# Reshaping a nanobody against thioredoxin domain-containing protein 17

The starting design is a 115-residue nanobody that sits against the C-terminal region of thioredoxin domain-containing protein 17 from Bdelloidea.

Target: MTSLVSIEGYEQLKKTLENYGKDKRIFILFSGAKDSQGHSWCPDCVLAEKPVEETVKSSLPSNGIFIECSVGNRASWKDPNCSFRTDPNLRLTNIPTLVEWGTTKRLTESQLLDTEMIKILFEED

Starting binder: QLQLVESGGGLVQAGGSMRLSCAASRNSRVLRWGWHRQAPGKQRELVAKIFLNWPKYADSVKGRFTISRDNTKNTVYLQMNSLKVEDTAVYYCAARDSKDGKDYWGQGTQVTVSS

A model of the two together, with the target as the first chain:
């Protein structure tokens, strides 16, 4: 049983994470907000869309929850006080970033173009 | 095809230390390394694995064994300290090749721990 969830911003992320217990593996892709045509302002995020989508479809674990989380517009992301940067459980420095929530595992930027790395992340428990 | 060459096994007294090495073919990129072992009459079991810089260990070896990798030499190591008789087994190197996503195995090296 897998789920794909799309959310906007830090507060919605916090609320969404409350929905899941310890029996789930939660994977969160942080990316820049998308415009009306569905394109992120973040070029690296655009490049990662297809490899990540394909790997989620083929390899997300059965107890996996995949969350696509927008960090907001470019100005909000570049603010050093952005909650995604300051939260001690996140401390993001780059987007795109894929984390496994509750672990130190993350893949960033060009690593997310490599479907084999994403597969290994999903396999590792 | 990814080729793996293990070295470093042998005989050691209990309480001693030993370091295993495993090198992959020069033109390969290994994403994940693993060490497994098989004792007589037992099934092969995971000892340690390392993905990027994240090691994971079987409970029976935590605190005694350390897995590390050297990407410039395309090599993985297993440092085994405080060895016990029950660590006696054939140790196998495993590697996940980036090109095809398949796991490859070494031929194994015998580690014998005497009391």
């Amino acid at each position: 049983m897998t789920s794909l969830v799309s959310i906007e911003g830090y507060e919605q992320l916090k609320k969404t994470l409350e929905n899941y217990g310890k029996d789930k593996r939660i994977f969160i892709l942080f990316s820049g907000a998308k415009d009306s045509q569905g394109h992120s302002w973040c070029p690296d995020c655009v490049l990662a869309e297809k490899p990540v989508e394909e790997t989620v479809k083929s390899s997300l674990p059965s107890n996996g929850i995949f969350i696509e989380c927008s960090v907001g517009n470019r100005a909000s992301w570049k603010d050093p006080n952005c909650s995604f940067r300051t939260d001690p459980n996140l401390r993001l420095t780059n987007i795109p970033t894929l984390v496994e929530w509750g672990t130190t595992k993350r893949l960033t930027e060009s690593q997310l173009l490599d479907t084999e790395m994403i597969k290994i992340l999903f396999e590792e428990d | 095809q990814l080729q793996l060459v293990e070295s470093g096994g042998g005989l050691v007294q209990a309480g001693g230390s030993m370091r295993l090495s495993c090198a992959a073919s020069r033109n390969s990129r290994v994403l994940r390394w693993g060490w497994h072992r098989q004792a007589p009459g037992k099934q092969r079991e995971l000892v340690a694995k390392i993905f990027l810089n994240w090691p994971k260990y079987a409970d029976s070896v935590k605190g005694r064994f350390t897995i590390s990798r050297d990407n410039t030499k395309n090599t993985v190591y297993l440092q085994m300290n405080s060895l016990k008789v029950e660590d006696t087994a054939v140790y196998y190197c495993a590697a996940r090749d980036s090109k095809d996503g398949k796991d490859y195995w070494g031929q194994g090296t015998q580690v014998t721990v005497s009391s």

All structures and effects on binding here are computed predictions, plausible but never measured. Numbering runs sequentially along each chain, without an antibody scheme.

Binder L31 and F51 cover a largely hydrophobic helical face around target M117 and I120, while binder W54 lies against target K105 and R106. Around them, the binder's basic residues pair with target acids: R29 with D114, R32 with E123 and E124, K49 with E124, K56 with D125, and R96 with E123.

Each candidate is built on, and compared with, the reference, meaning the best design so far.

## L31Y and S98V

Binder L31 rests on target E116, M117 and I120, and binder S98 grazes E116. With both mutations installed, the nanobody is predicted to be an inferior binder. No reliable pose emerges. Tyrosine may be too bulky here, but either mutation could be responsible.

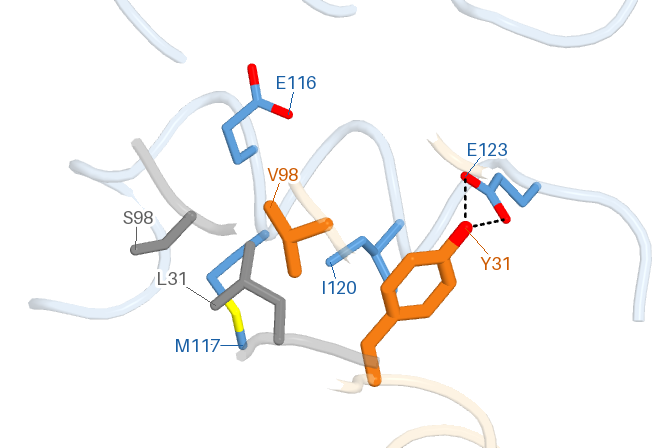
L31Y and S98V near target E116, M117, I120 and E123, with old side chains gray, new ones orange and target residues blue. Only one of the repeated predictions is pictured each time, with dashes for its possible hydrogen bonds; the discussion ignores those that don't recur across predictions.

## N53D and S98R

Binder N53 makes no consistent contact, and S98 only brushes target E116. Mutated at both, the binder is expected to bind more strongly, and this candidate becomes the reference. R98 takes over the salt bridge to target D114 from binder R29, while D53 stays unengaged. The new pairing may be better placed, though neither mutation is tested alone.

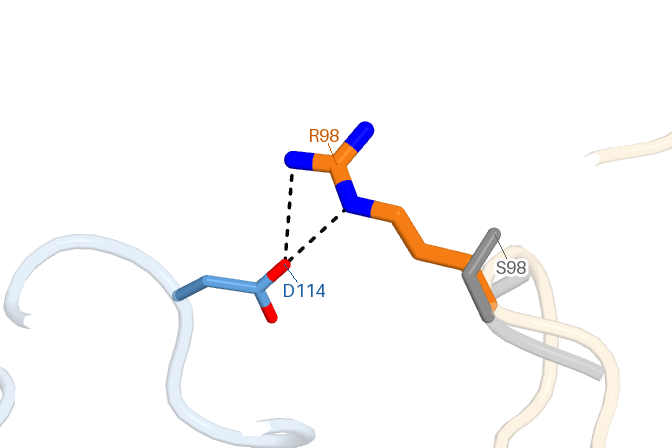
S98R beside target D114.

## D53E and W54D

Binder D53 has no steady partner, while W54 now lies against target K105, R106 and L121. This candidate should, by prediction, bind less avidly than the reference. Its placement is uncertain, possibly because the broad indole surface is gone.

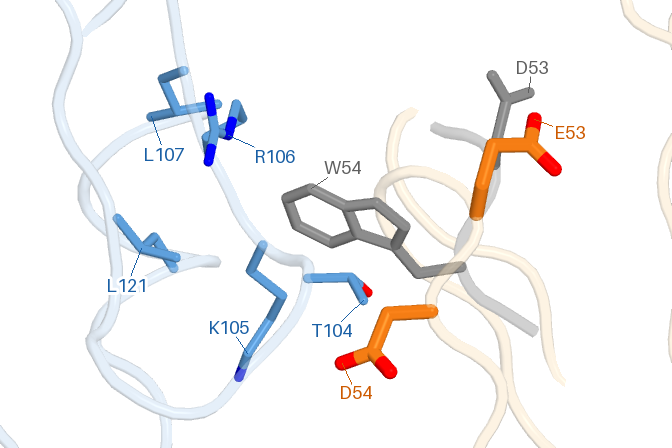
W54D and D53E near target K105, R106 and L121.

## L52V and W54D

Binder L52 skims target L107, Q111 and M117, and W54 covers target K105, R106 and L121. The pair gives an inferior binder in the prediction. V52 keeps the light contacts, and D54 touches target K105 and hydrogen-bonds to T104. Binder F51 gains packing while L31 loses some, a shift that apparently cannot make up for the missing ring.

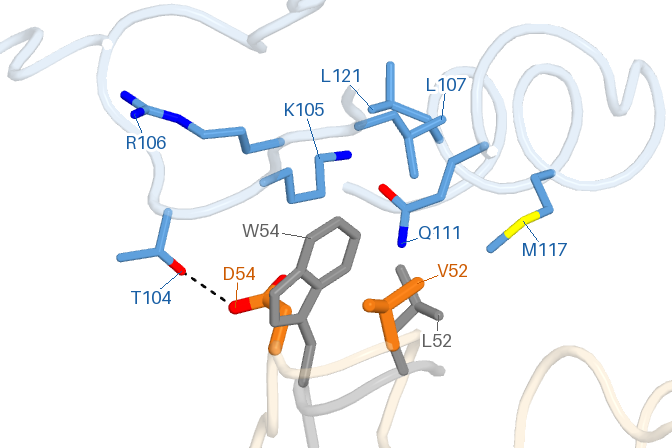
W54D and L52V with target T104, K105, L107, Q111 and M117.

## W54D

Here only the binder tryptophan against target K105, R106 and L121 is replaced. So mutated, the binder is expected to bind far less strongly, and it finds no dependable pose. Aspartate might seem suited to a lysine and an arginine, but their long aliphatic stems probably favor a ring to lie against.

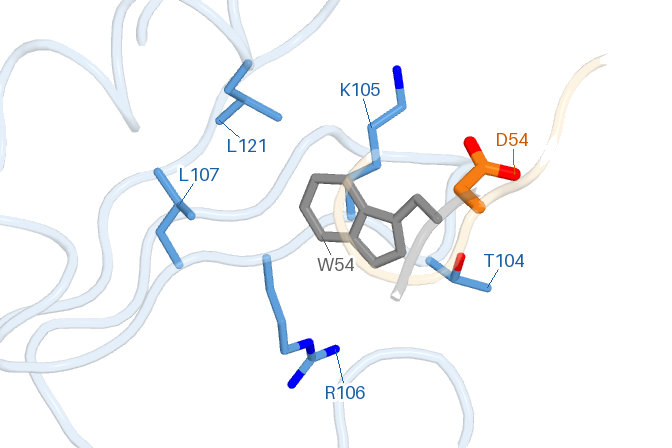
W54D beside target K105, R106 and L121.

## W54D and P55I

The same replacement of binder W54 is combined with one at P55, which has no steady target contact. The candidate is predicted to bind less avidly than the reference. D54 reaches target T104 and K105 but also approaches target D125, a likely repulsion. I55 makes no consistent contact.

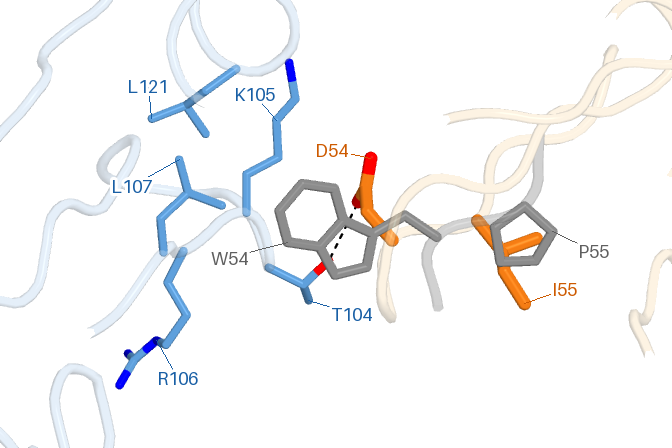
W54D and P55I near target T104, K105 and R106.

## W54D and D97F

Binder W54 again gives up its ring, this time alongside a mutation at D97, a CDR3 residue without a regular target partner. With both installed, the modelled binder is far inferior and has no settled pose. W54D alone does much the same, so we learn little about F97.

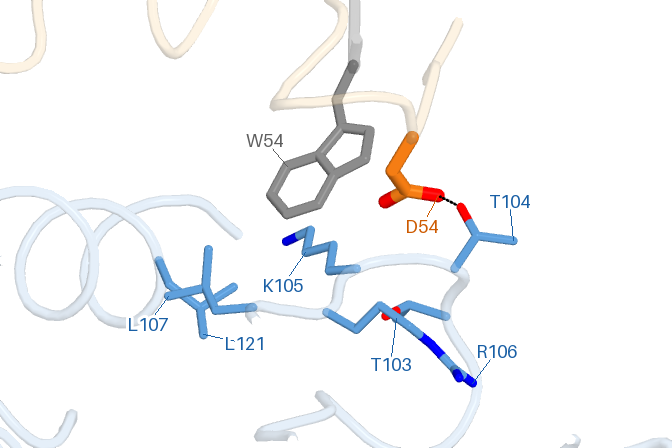
W54D with target T103 through L107 and L121.

## P55I

Binder P55 follows the tryptophan in CDR2 and does not itself engage the target. With isoleucine there, the binder is predicted to bind far more strongly, and this candidate becomes the reference. I55 has no steady contact either, but W54 now also reaches target L107 and I120, while binder K56 loses its hydrogen bond to the target D125 backbone. Removing proline's backbone constraint plausibly lets the indole settle more fully.

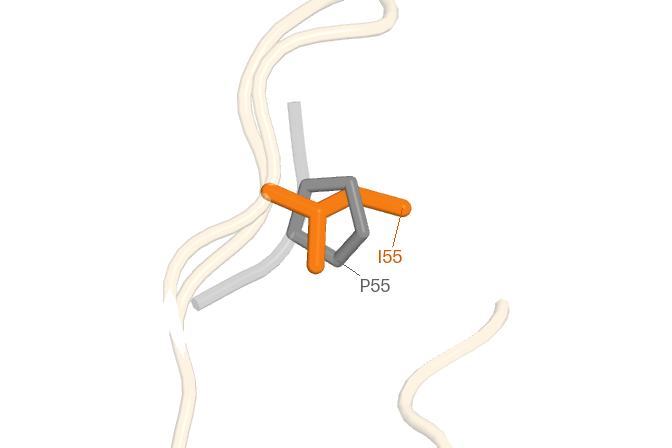
P55I, with no target residue close enough to be drawn.

## R32H and K56N

Binder R32 lies on target I120 and pairs with E123, while binder K56 rests against target D125. The candidate is expected to bind far less avidly than the reference, and cannot be placed reliably. Losing two positive charges beside an acidic tail may contribute, though the mutations cannot be separated.

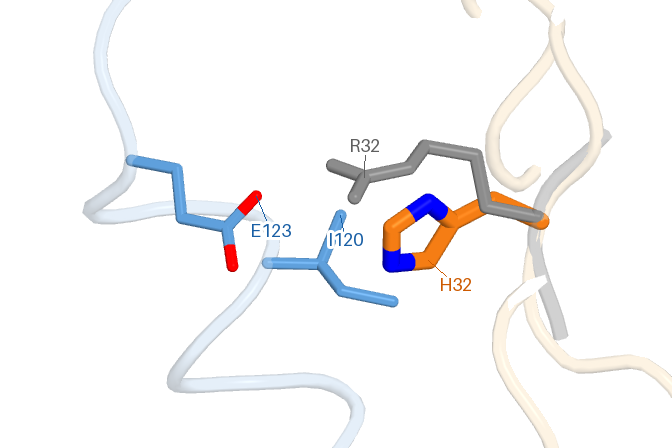
R32H, laid onto the reference pose, near target I120 and E123.

## F51L and L52K

Binder F51 covers target M117 and I120, and L52 brushes target R106, L107 and Q111. Together these mutations yield a far inferior predicted binder, with no trustworthy pose. Lysine near target R106 could be unfavorable, but its effect is not isolated.

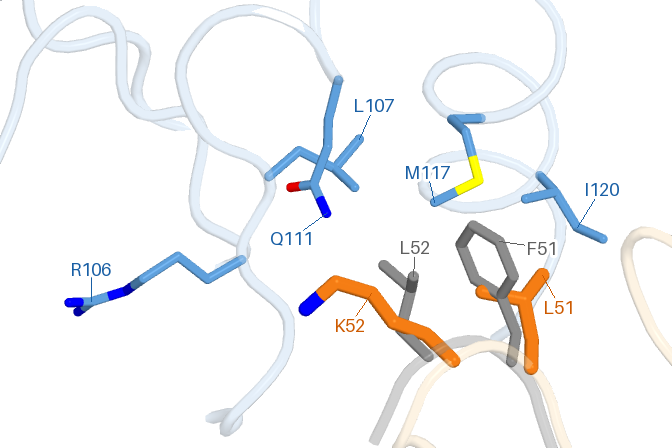
F51L and L52K among target R106, L107, Q111, M117 and I120.

## G101Y

Binder G101, in CDR3, just reaches target E116. Given tyrosine here, the binder is modelled to bind far less strongly. The ring lies against E116, but binder L31 loses that residue and R32 loses target I120. The added bulk seems to displace CDR1.

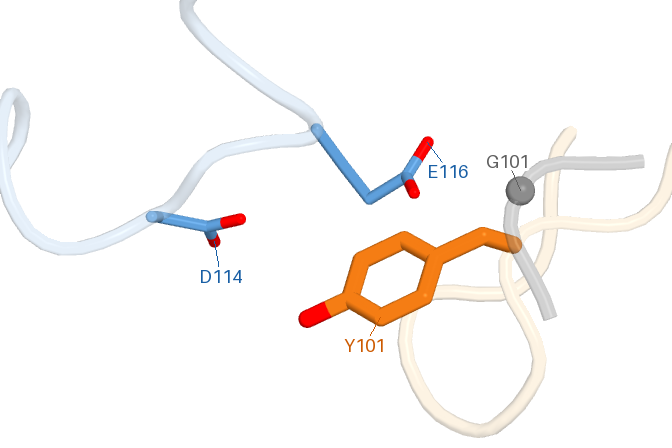
G101Y near target D114 and E116.

## R32L

Binder R32 offers its stem to target I120 and its charge to E123. With leucine, the binder is expected to bind about as avidly as the reference, which stays unchanged. L32 only grazes those two residues, suggesting that this salt bridge is dispensable.

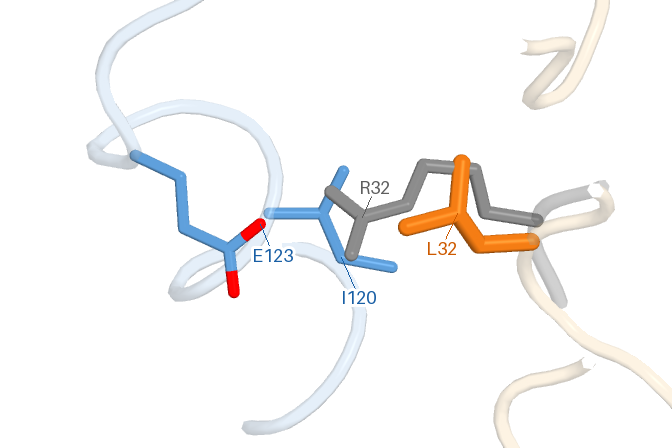
R32L beside target I120 and E123.

## R32P and G101D

These mutations replace the binder arginine on target I120 and E123 and the glycine next to target E116. The computed result is a far inferior binder without a defined pose. Proline may distort CDR1, and aspartate may crowd or repel E116.

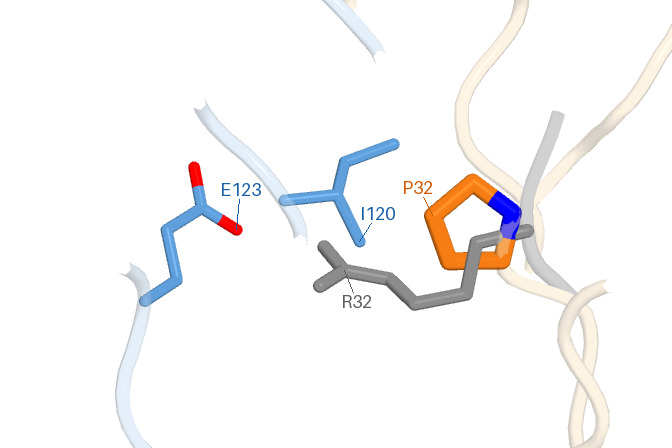
R32P near target I120 and E123.

## R32V

Valine now replaces the binder arginine that contacts target I120 and E123. The mutated binder is predicted to bind far less strongly. V32 keeps I120, but the salt bridge goes and binder L31 leaves target E116. Since leucine is tolerated, beta-branching is a likelier cause than lost charge.

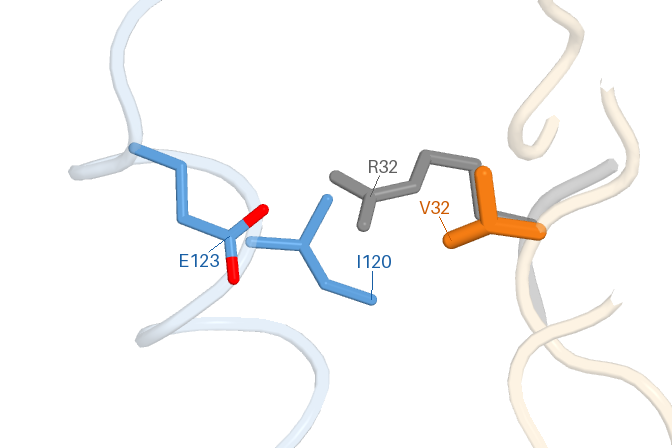
R32V with target I120 and E123.

## K49H

Binder K49 now hydrogen-bonds to the target E124 backbone and forms a salt bridge with D125. With histidine, predicted binding is about as avid as that of the reference, which is retained. H49 hydrogen-bonds to D125, so a polar contact may suffice.

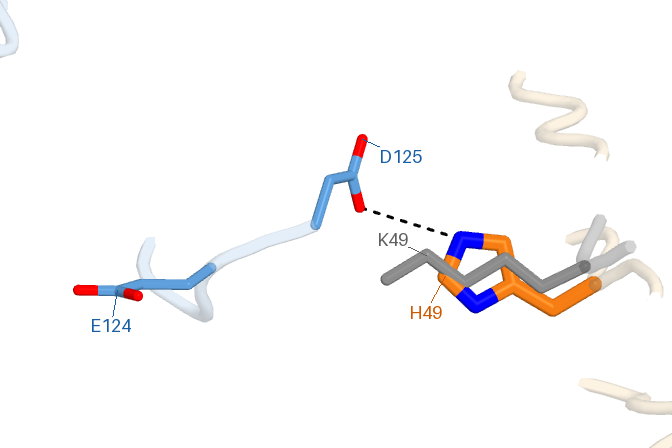
K49H beside target E124 and D125.

## G101M

Binder G101, in glancing contact with target E116, receives a long, flexible side chain. With methionine installed, the nanobody is expected to be a far inferior binder. M101 settles on E116, while binder L31 loses target E116 and M117, and R32 loses target I120. As with tyrosine, filling this space appears to push CDR1 away.

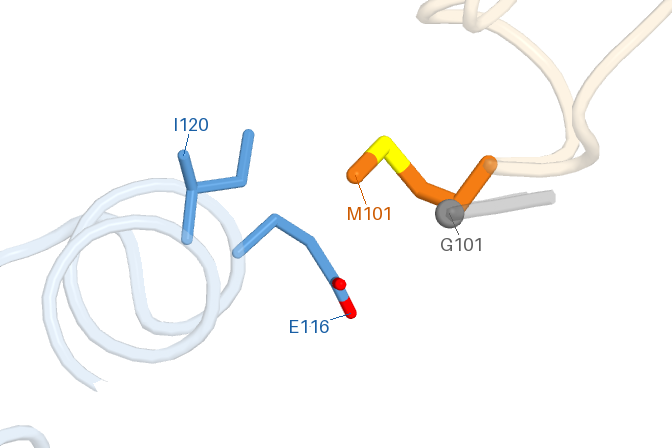
G101M near target E116 and I120.

## F51D

Binder F51 sits on target M117 and I120. Mutated to aspartate, it leaves the binder predicted to bind about as strongly, and the reference stands. D51 keeps I120 despite lying near the like charge of target D125, and binder R32 loses I120. Binder L52 moves onto M117 and I120, which may compensate for the ring.

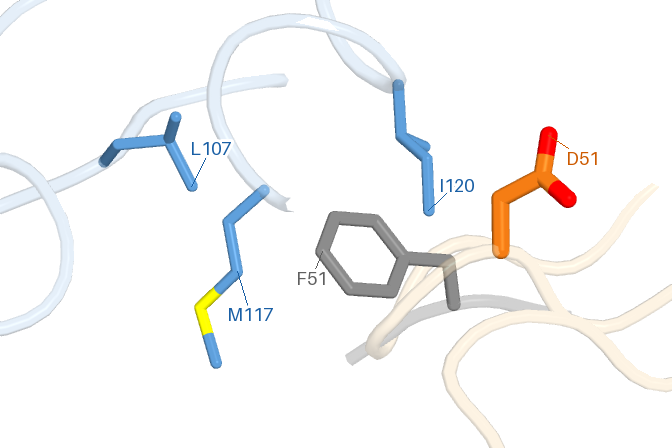
F51D with target L107, M117 and I120.

## F51L

Leucine alone now replaces the binder ring over target M117 and I120. This candidate is expected to bind far less avidly than the reference, and no reliable pose appears. The contacts do not explain why leucine fares so much worse than aspartate.

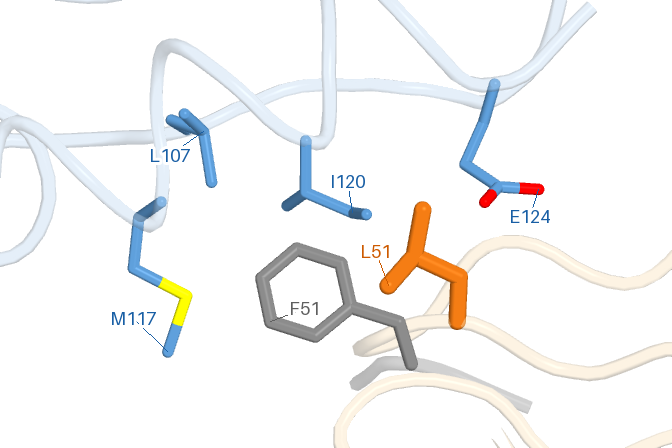
F51L near target L107, M117, I120 and E124.

## The resulting design

The best design carries N53D, P55I and S98R. It is predicted to bind far better than the start, with a confidently modelled interface.

Final binder: QLQLVESGGGLVQAGGSMRLSCAASRNSRVLRWGWHRQAPGKQRELVAKIFLDWIKYADSVKGRFTISRDNTKNTVYLQMNSLKVEDTAVYYCAARDRKDGKDYWGQGTQVTVSS

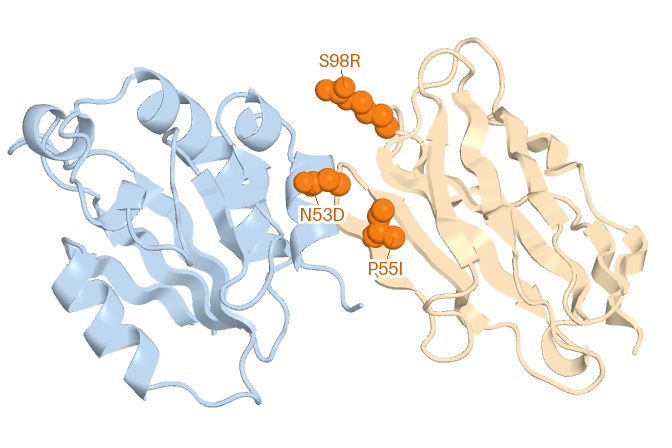
The whole final complex, with the target pale blue, the binder pale orange and the mutated side chains as orange spheres.

## What this target wants

The predictions favor hydrophobic coverage of the target's C-terminal helix, edged with positive charge. Binder L31 and F51 cover target M117 and I120, and the large aromatic W54 spans target K105, R106, L107, I120 and L121. Isoleucine is favored over proline at binder position 55, apparently because it helps seat that ring.

At the rim, binder R98 pairs with target D114, R32 and R96 with target E123, and K49 and K56 meet target D125. Not every charge is needed, since binder position 32 accepts leucine and position 49 accepts histidine.

On the binder, the predictions argue against aspartate at 54, valine at 32, leucine at 51 and bulky replacements for G101, where a new contact comes at the expense of existing CDR1 packing.